Shaping a minibinder for SpoVG

The target is SpoVG, a putative septation protein from the Terrabacteria group of bacteria. Every structure and binding effect described here is computed, and none is measured.

The target sequence: MEVTDVRLRRVNTEGRMRAIASITFDQEFVVHDVRVIDGNNGLFVAMPSKRTPDGEFRDIAHPINSGTRGKIQEAVLEAYQKAEAPQQMEYEGAGAS

The starting binder, a helical chain of 82 residues: SSRRRARALLAEIADVLKEINDLMQSGKMSRRRFRRFRRRIRRLVRRFFRVVHHDKKLEDDLRDLVFEFKHYEPEFEAKQAQ

Co-folded model of the target and the binder:
């Protein structure tokens, strides 16, 4: 299973969330609401979750081994770093002069 | 006020997370301690939801903290299975 695309949007929050992303696997399957969180040991990737009636958050999709977790984390965090620089769109309006 | 109580609960959860982090980094975390922290976090989250209703910003702040706790959980569980 390979990560084949990451679509990421940086967010401004007073909390610890820095981005929301969608991950495409094998060009066939998409997981939404993946988040980049600024934790005590640096940035990490949180999988989508839902609130349970008893006040917990349960992942609705997650890696089940460290290898897959690493692939996801690397891909999303790489996309996050690249998003730091995407202020400039390849867009005629910006460079029409 | 309920907003003030909510922020106090978020701060308490953040403090627990810092304590968890310190123990994880120092190698002093144990299965018993981790289970106590898990119970503590669950209790604080339940108290938060008794105070907070329909406040997306506060709920998102809580979710961020819970995500950090959940980030520690599989790593610690994996090490204990060795």
């Amino acid at each position: 299973m390979e990560v084949t695309d990451v679509r990421l949007r940086r967010v401004n929050t007073e909390g610890r969330m820095r981005a929301i992303a969608s991950i495409t696997f094998d060009q066939e399957f998409v997981v939404h609401d993946v988040r980049v969180i600024d934790g005590n040991n640096g940035l990490f990737v949180a999988m989508p979750s839902k609130r349970t009636p008893d006040g917990e958050f349960r992942d609705i999709a997650h890696p089940i081994n460290s290898g897959t977790r690493g692939k996801i984390q690397e891909a999303v965090l790489e996309a996050y770093q690249k998003a730091e620089a995407p202020q400039q769109m390849e867009y005629e309006g910006a460079g029409a002069s | 006020s309920s907003r003030r109580r909510a922020r106090a609960l978020l701060a308490e959860i953040a403090d627990v997370l810092k304590e968890i982090n310190d123990l994880m980094q120092s190698g002093k975390m144990s299965r018993r301690r981790f289970r106590r922290f898990r119970r503590r976090i669950r209790r604080l989250v339940r108290r938060f939801f008794r105070v907070v209703h329909h406040d997306k910003k506060l709920e998102d702040d809580l979710r961020d903290l819970v995500f950090e706790f959940k980030h520690y959980e599989p790593e610690f569980e994996a090490k204990q299975a060795q």

The site is mostly strands and loops. It offers hydrophobic side chains at I37, F44, A46 and F57, arginines at R16, R35 and R51, and a polar loop at G39, N40 and N41. The binder meets it mainly with helix 3. Each step mutates the parent, meaning the best design so far, and mutations always refer to binder residues.

We begin with K70V, in helix 3, where the lysine hydrogen-bonds to the backbone of target F57. Where does the variant stand relative to the parent? Far behind in predicted binding, with no reliable pose. A likely reason is that valine's short side chain cannot donate that bond.

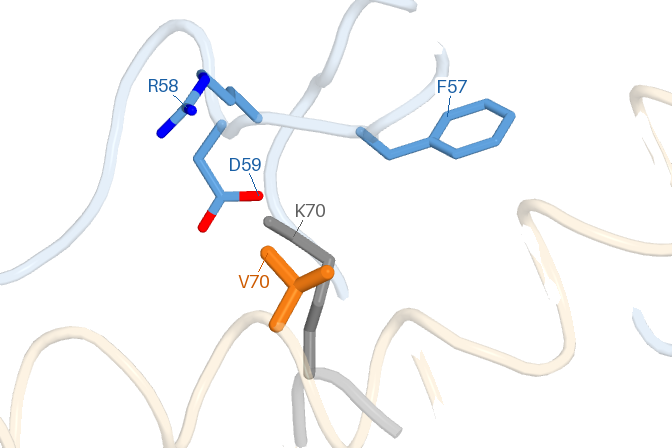
K70V beside target F57, R58 and D59, with the old side chain gray, the new one orange and target residues blue. Each close-up shows one of several predicted models, with close polar atoms joined by dashes; the text counts only contacts that most of the models share.

Next come E59N and E68W, in helix 3. E59 forms a salt bridge with target R51, while E68 bridges to R16, hydrogen-bonds to N40 and lies against G39 and F44. What happens to the bound state? It is predicted to be greatly destabilised, and no convincing pose emerges. Losing acids that face arginines probably hurts, though the blame cannot be divided.

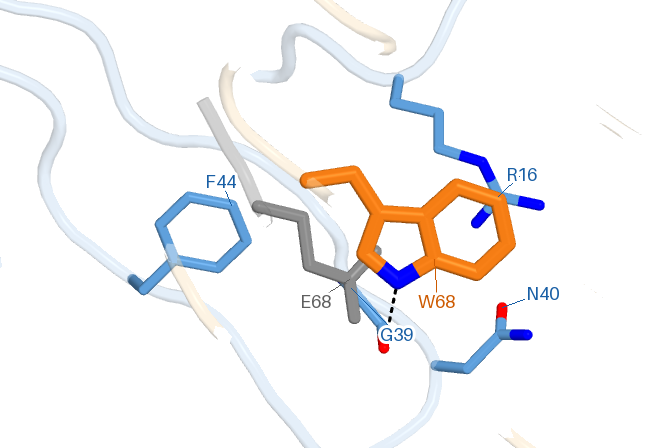
E68W with target R16, G39, N40 and F44.

Now take L17D and N21H in helix 1, with E68Q. L17 grazes target N40, N21 rests on N40 and hydrogen-bonds to N41, and E68 links R16 to the N40 loop. Does binding go up? No, it is predicted to fall, and the pose is uncertain. Glutamine lacks the charge to pair with R16, but the helix 1 mutations may matter too.

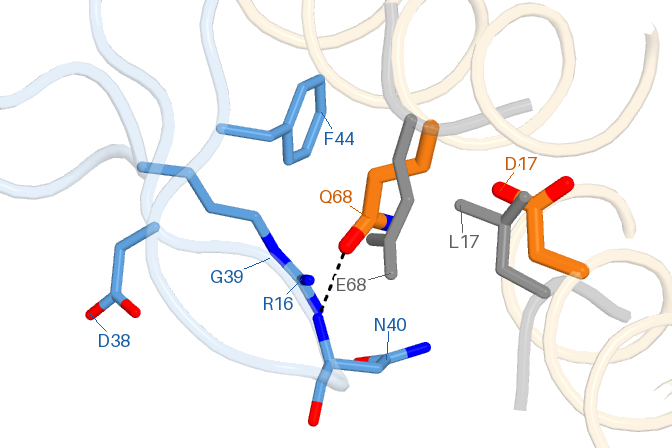
E68Q and L17D with target R16, G39, N40 and F44.

N21D alters the same loop contact, joined by R63I and L65F in helix 3. R63 lies against target F57 and the like-charged R35, and L65 against R16. Is binding affected? It seems so: predicted binding weakens, with no dependable pose. Any relief from repulsion with R35 apparently fails to offset the rest.

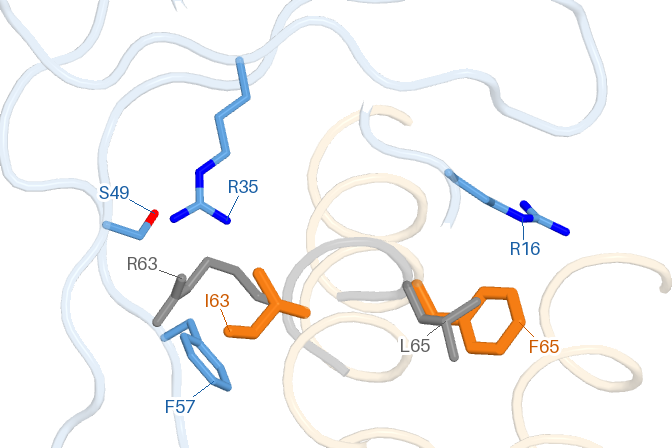
R63I and L65F with target R16, R35, S49 and F57.

Consider Q25N, D64Y and E68D. Q25, in helix 1, brushes target N41. D64, in helix 3, hydrogen-bonds to the backbone of R16 and M17 and touches I37, and E68 pairs with R16. Is this bad news? Yes, the predicted loss is large, and the pose is unresolved. Tyrosine may be too bulky or aspartate too short, but this step cannot tell us which.

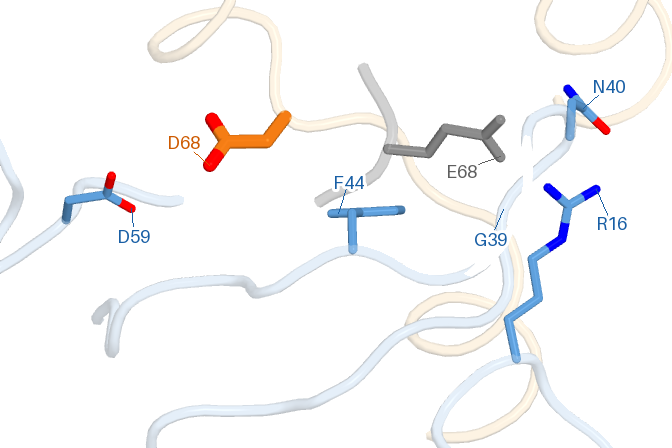
E68D, laid onto the parent's pose, with target R16, G39, N40 and F44.

D64V alone replaces that aspartate beside target R16, M17 and I37. How does it compare with the parent? It comes out ahead in predicted binding and becomes the new parent. V64 packs against R16 and I37 without the backbone hydrogen bonds. Binder K57 loses its salt bridge to target E14, but D60 gains one to R35, E59 reaches F57, and R63 bonds to the backbone of S49. A small hydrophobic group probably suits the surface by I37 better than a partly buried charge.

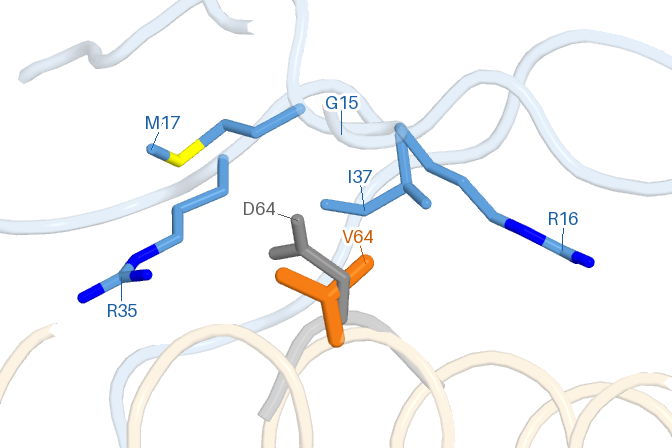
D64V with target R16, M17, R35 and I37.

Next we combine N21E, E59K and Y72F. N21 touches target N40, E59 pairs with R51, and Y72, in helix 3, only skims N40. How does the bound state respond? It is strongly destabilised in the prediction, with no trustworthy pose. Placing lysine opposite R51 is a plausible cause, though not an isolated one.

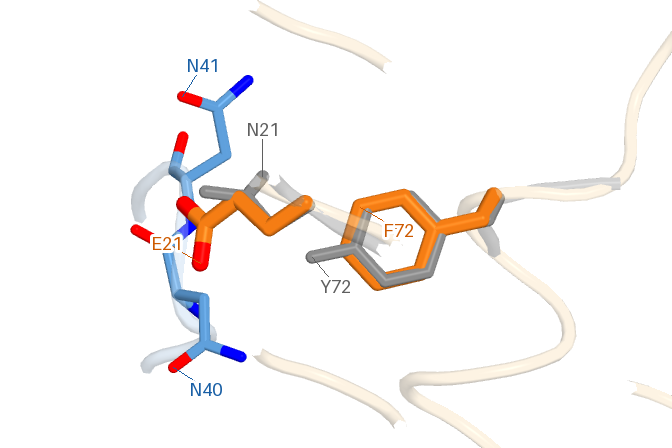
N21E and Y72F, laid onto the parent's pose, with target N40 and N41.

R63Q, E68D and H71N all fall in helix 3. R63 bonds to target S49 and rests on F57, E68 holds R16 and N40, and H71 leans on F44. Does the binder bind better? No, it is predicted to bind far worse, and no clear pose is found. Each side chain gets smaller, so lost reach may be responsible.

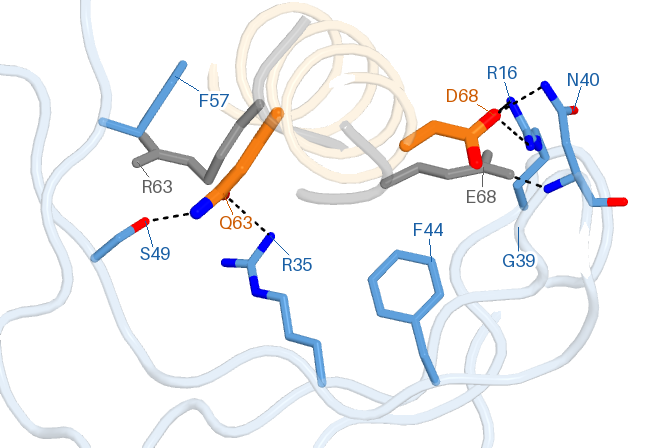
E68D and R63Q with target R16, R35, S49, N40 and F57.

Now try Q25E with D60T. Q25 sits at the edge of target N41, and D60, in helix 3, forms the salt bridge with R35. Does this affect binding? Yes, computed binding weakens. E25 gains a hydrogen bond to N41, but T60 hardly reaches R35, and binder L65 comes off R16. The new bond seems insufficient to cover the losses.

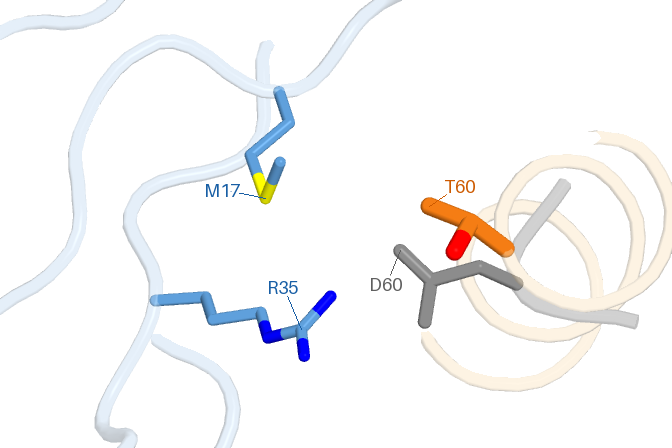
D60T with target M17 and R35.

R42E reverses a helix 2 charge that pairs with target E56, while F67W enlarges a helix 3 ring resting on F44, A46 and S49. Is that bad news? Neither good nor bad: predicted binding is about level, and the parent stays. E42 makes no lasting contact and D60 loses its bridge, but W67 spreads over R35, I37, F44 and A46 and bonds to the backbone of M47. Gains and losses may cancel.

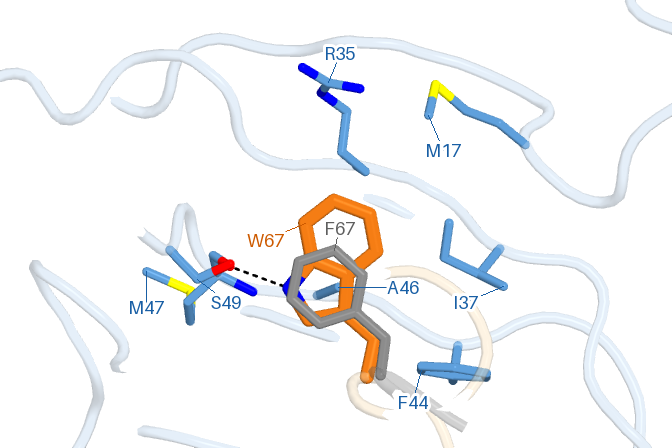
F67W with target R35, I37, F44, A46 and M47.

D60Y changes only the acid paired with target R35. Where does it place against the parent? Behind it, by prediction. Y60 settles on M17 instead, and binder E59 loses both R51 and F57. Threonine and tyrosine each remove the charge here, suggesting that an acid suits this position.

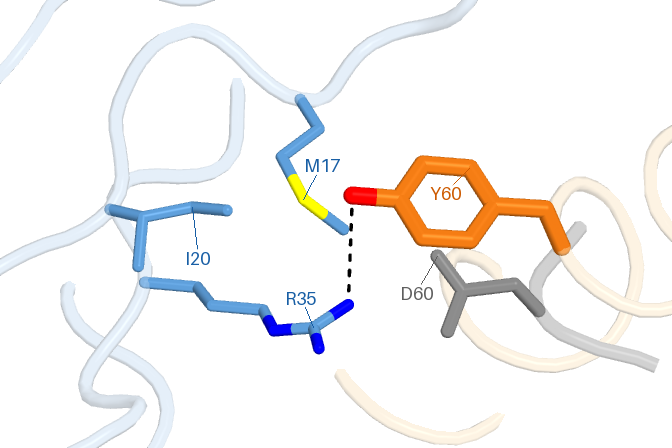
D60Y with target M17, I20 and R35.

K70E returns to the lysine bonded to the backbone of target F57. What is the impact on the bound state? It is predicted to be destabilised. E70 loses the bond and sits near target D59, a like charge. Neither glutamate nor valine offers a side-chain donor, which probably contributes to both results.

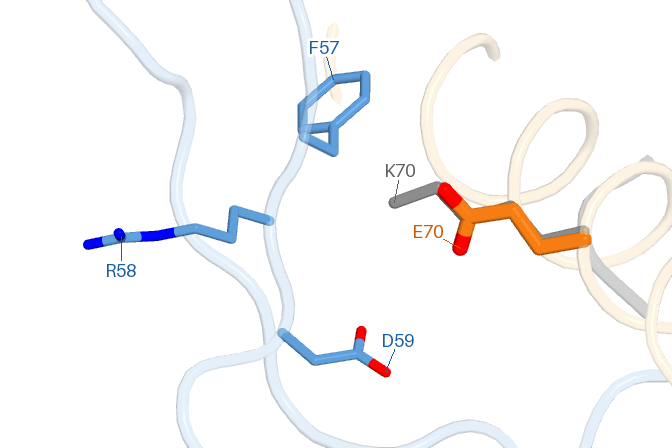
K70E with target F57, R58 and D59.

V52L changes a binder loop and P74R changes helix 3, and neither original residue holds a steady target contact. Does binding improve? Yes, predicted binding rises greatly, and this becomes the parent. L52 stays clear of the target, R74 packs against target R69 despite their shared charge, and Y72 gains a hydrogen bond to N40. These contacts hardly explain so large a gain. Removing proline may steady the helix, but neither mutation is tested alone.

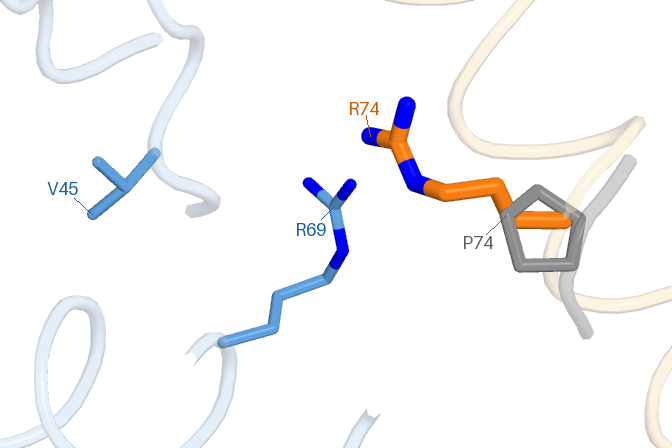
P74R with target V45 and R69.

Take A14Q, R63G and F67R. A14, in helix 1, grazes target R16, R63 contacts S49 and F57, and F67 covers I37, F44, A46 and S49. Is there an effect on binding? There is: the prediction weakens sharply. Q14 remains marginal, G63 nearly loses F57, and R67 bonds to S49 but lies near R35 and against I37 and A46. A charge on this hydrophobic patch and a helix-loosening glycine are both suspects.

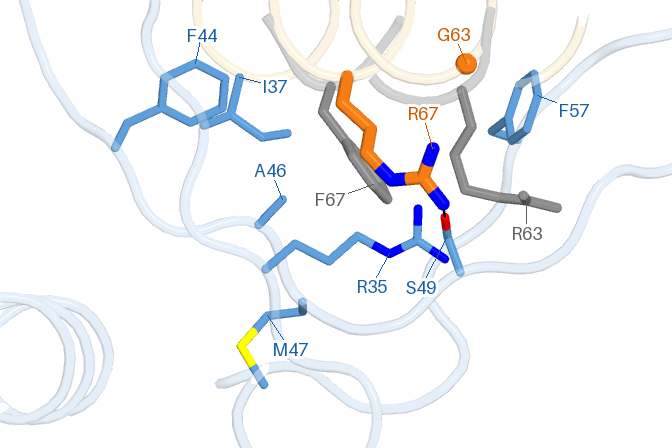
F67R and R63G with target R35, I37, A46, S49 and F57.

V45A trims a helix 2 residue that just brushes target G55. Is this bad news? Neither bad nor good: computed binding is about the same, and the parent is kept. A45 brushes G55 too, so this contact probably contributes little.

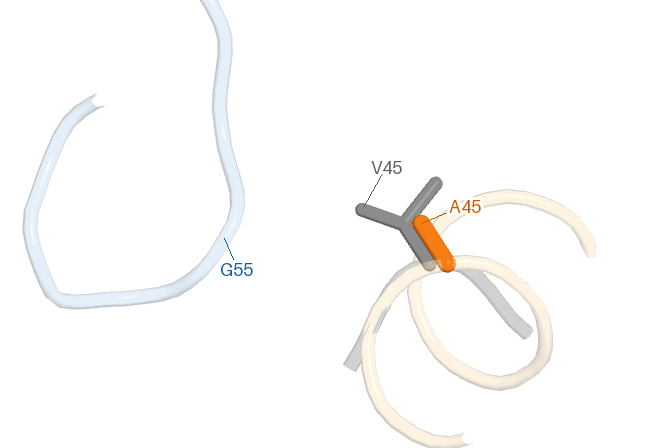
V45A with target G55.

R63Q and E68D return, this time keeping H71. R63 contacts target S49 and F57, and E68 spans R16, G39, N40 and F44. Where does the pair stand? Far behind the parent in predicted binding. Q63 keeps S49 and F57, and D68 keeps R16 and F44 but loses G39 and the bonds to N40. Binder D60 also loses R35. Aspartate looks too short to reach the loop, although R63Q may share the blame.

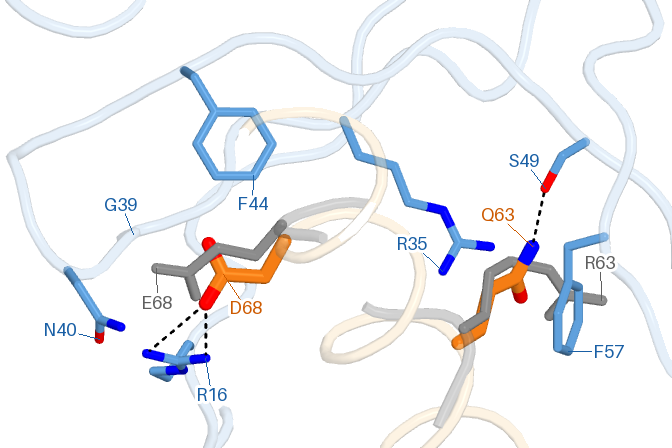
E68D and R63Q with target R16, G39, N40, S49 and F57.

Now consider K56E, L62A and F67L, all in helix 3. K56 pairs with target E92, L62 rests on F57, and F67 covers the patch around I37 and A46. How does the bound state fare? It is predicted to be stabilised, and all three mutations pass into the new parent. E56 has no lasting contact, A62 only grazes F57, and L67 keeps just I37 and A46, while Y72 gains a bond to the backbone of N40. Contacts mostly shrink, so they leave the gain unexplained; smaller side chains may let the helix seat better.

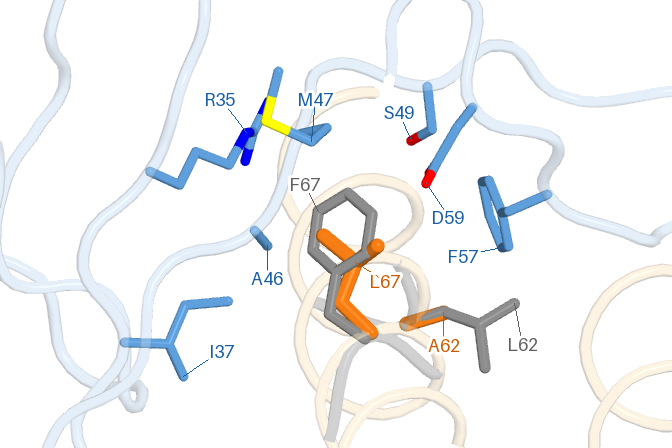
F67L and L62A with target R35, I37, A46 and F57.

L65W enlarges the helix 3 leucine lying against target R16. Does it bind better? No, predicted binding drops. W65 still rests on R16, but the contacts with N40 rearrange, and Y72 loses its backbone bond there. The extra bulk may nudge the helix out of place.

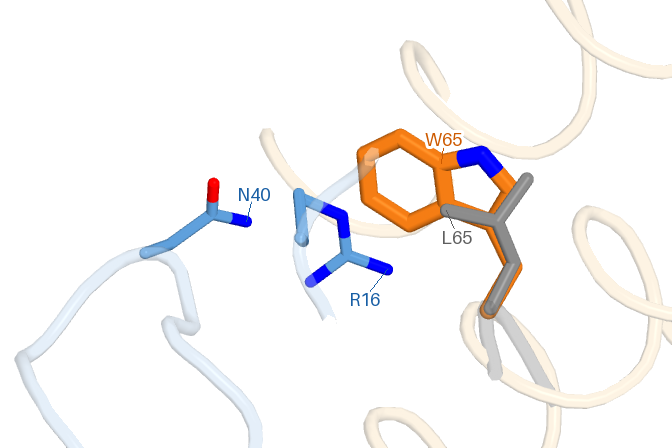
L65W with target R16 and N40.

The best design overall carries V52L, K56E, L62A, D64V, F67L and P74R. Its predicted binding is far better than the start's, and its interface is modelled with confidence.

Its sequence: SSRRRARALLAEIADVLKEINDLMQSGKMSRRRFRRFRRRIRRLVRRFFRVLHHDEKLEDDARVLVLEFKHYEREFEAKQAQ

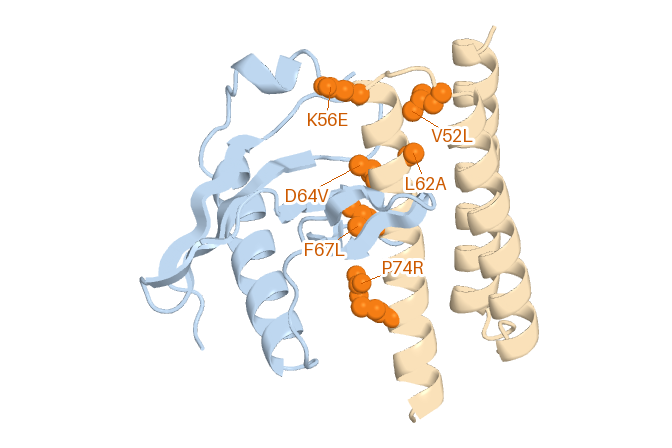
The final complex, with the target pale blue, the binder pale orange and the side chains that differ from the start as orange spheres.

What does SpoVG want from a binder? The predictions favor an interface carried by helix 3, with acids facing the target's arginines: binder E59 to R51, D60 to R35 and E68 to R16. Glutamate at 68 also reaches the N40 loop, as does Y72. Every variant altering E68 fares worse, though always alongside other mutations.

They also favor modest hydrophobic side chains, V64 and L67 against target I37 and L65 against R16, and a lysine at 70 to bond with the backbone of F57. Binder F49, R63 and V66 stay on target F57, and H71 on F44. Leucine at 52 and arginine at 74 are favored as a pair, for uncertain reasons. The predictions argue against removing the arginine-facing acids, replacing K70 with valine or glutamate, or placing tryptophan at 65, and more tentatively against a positive charge at 67.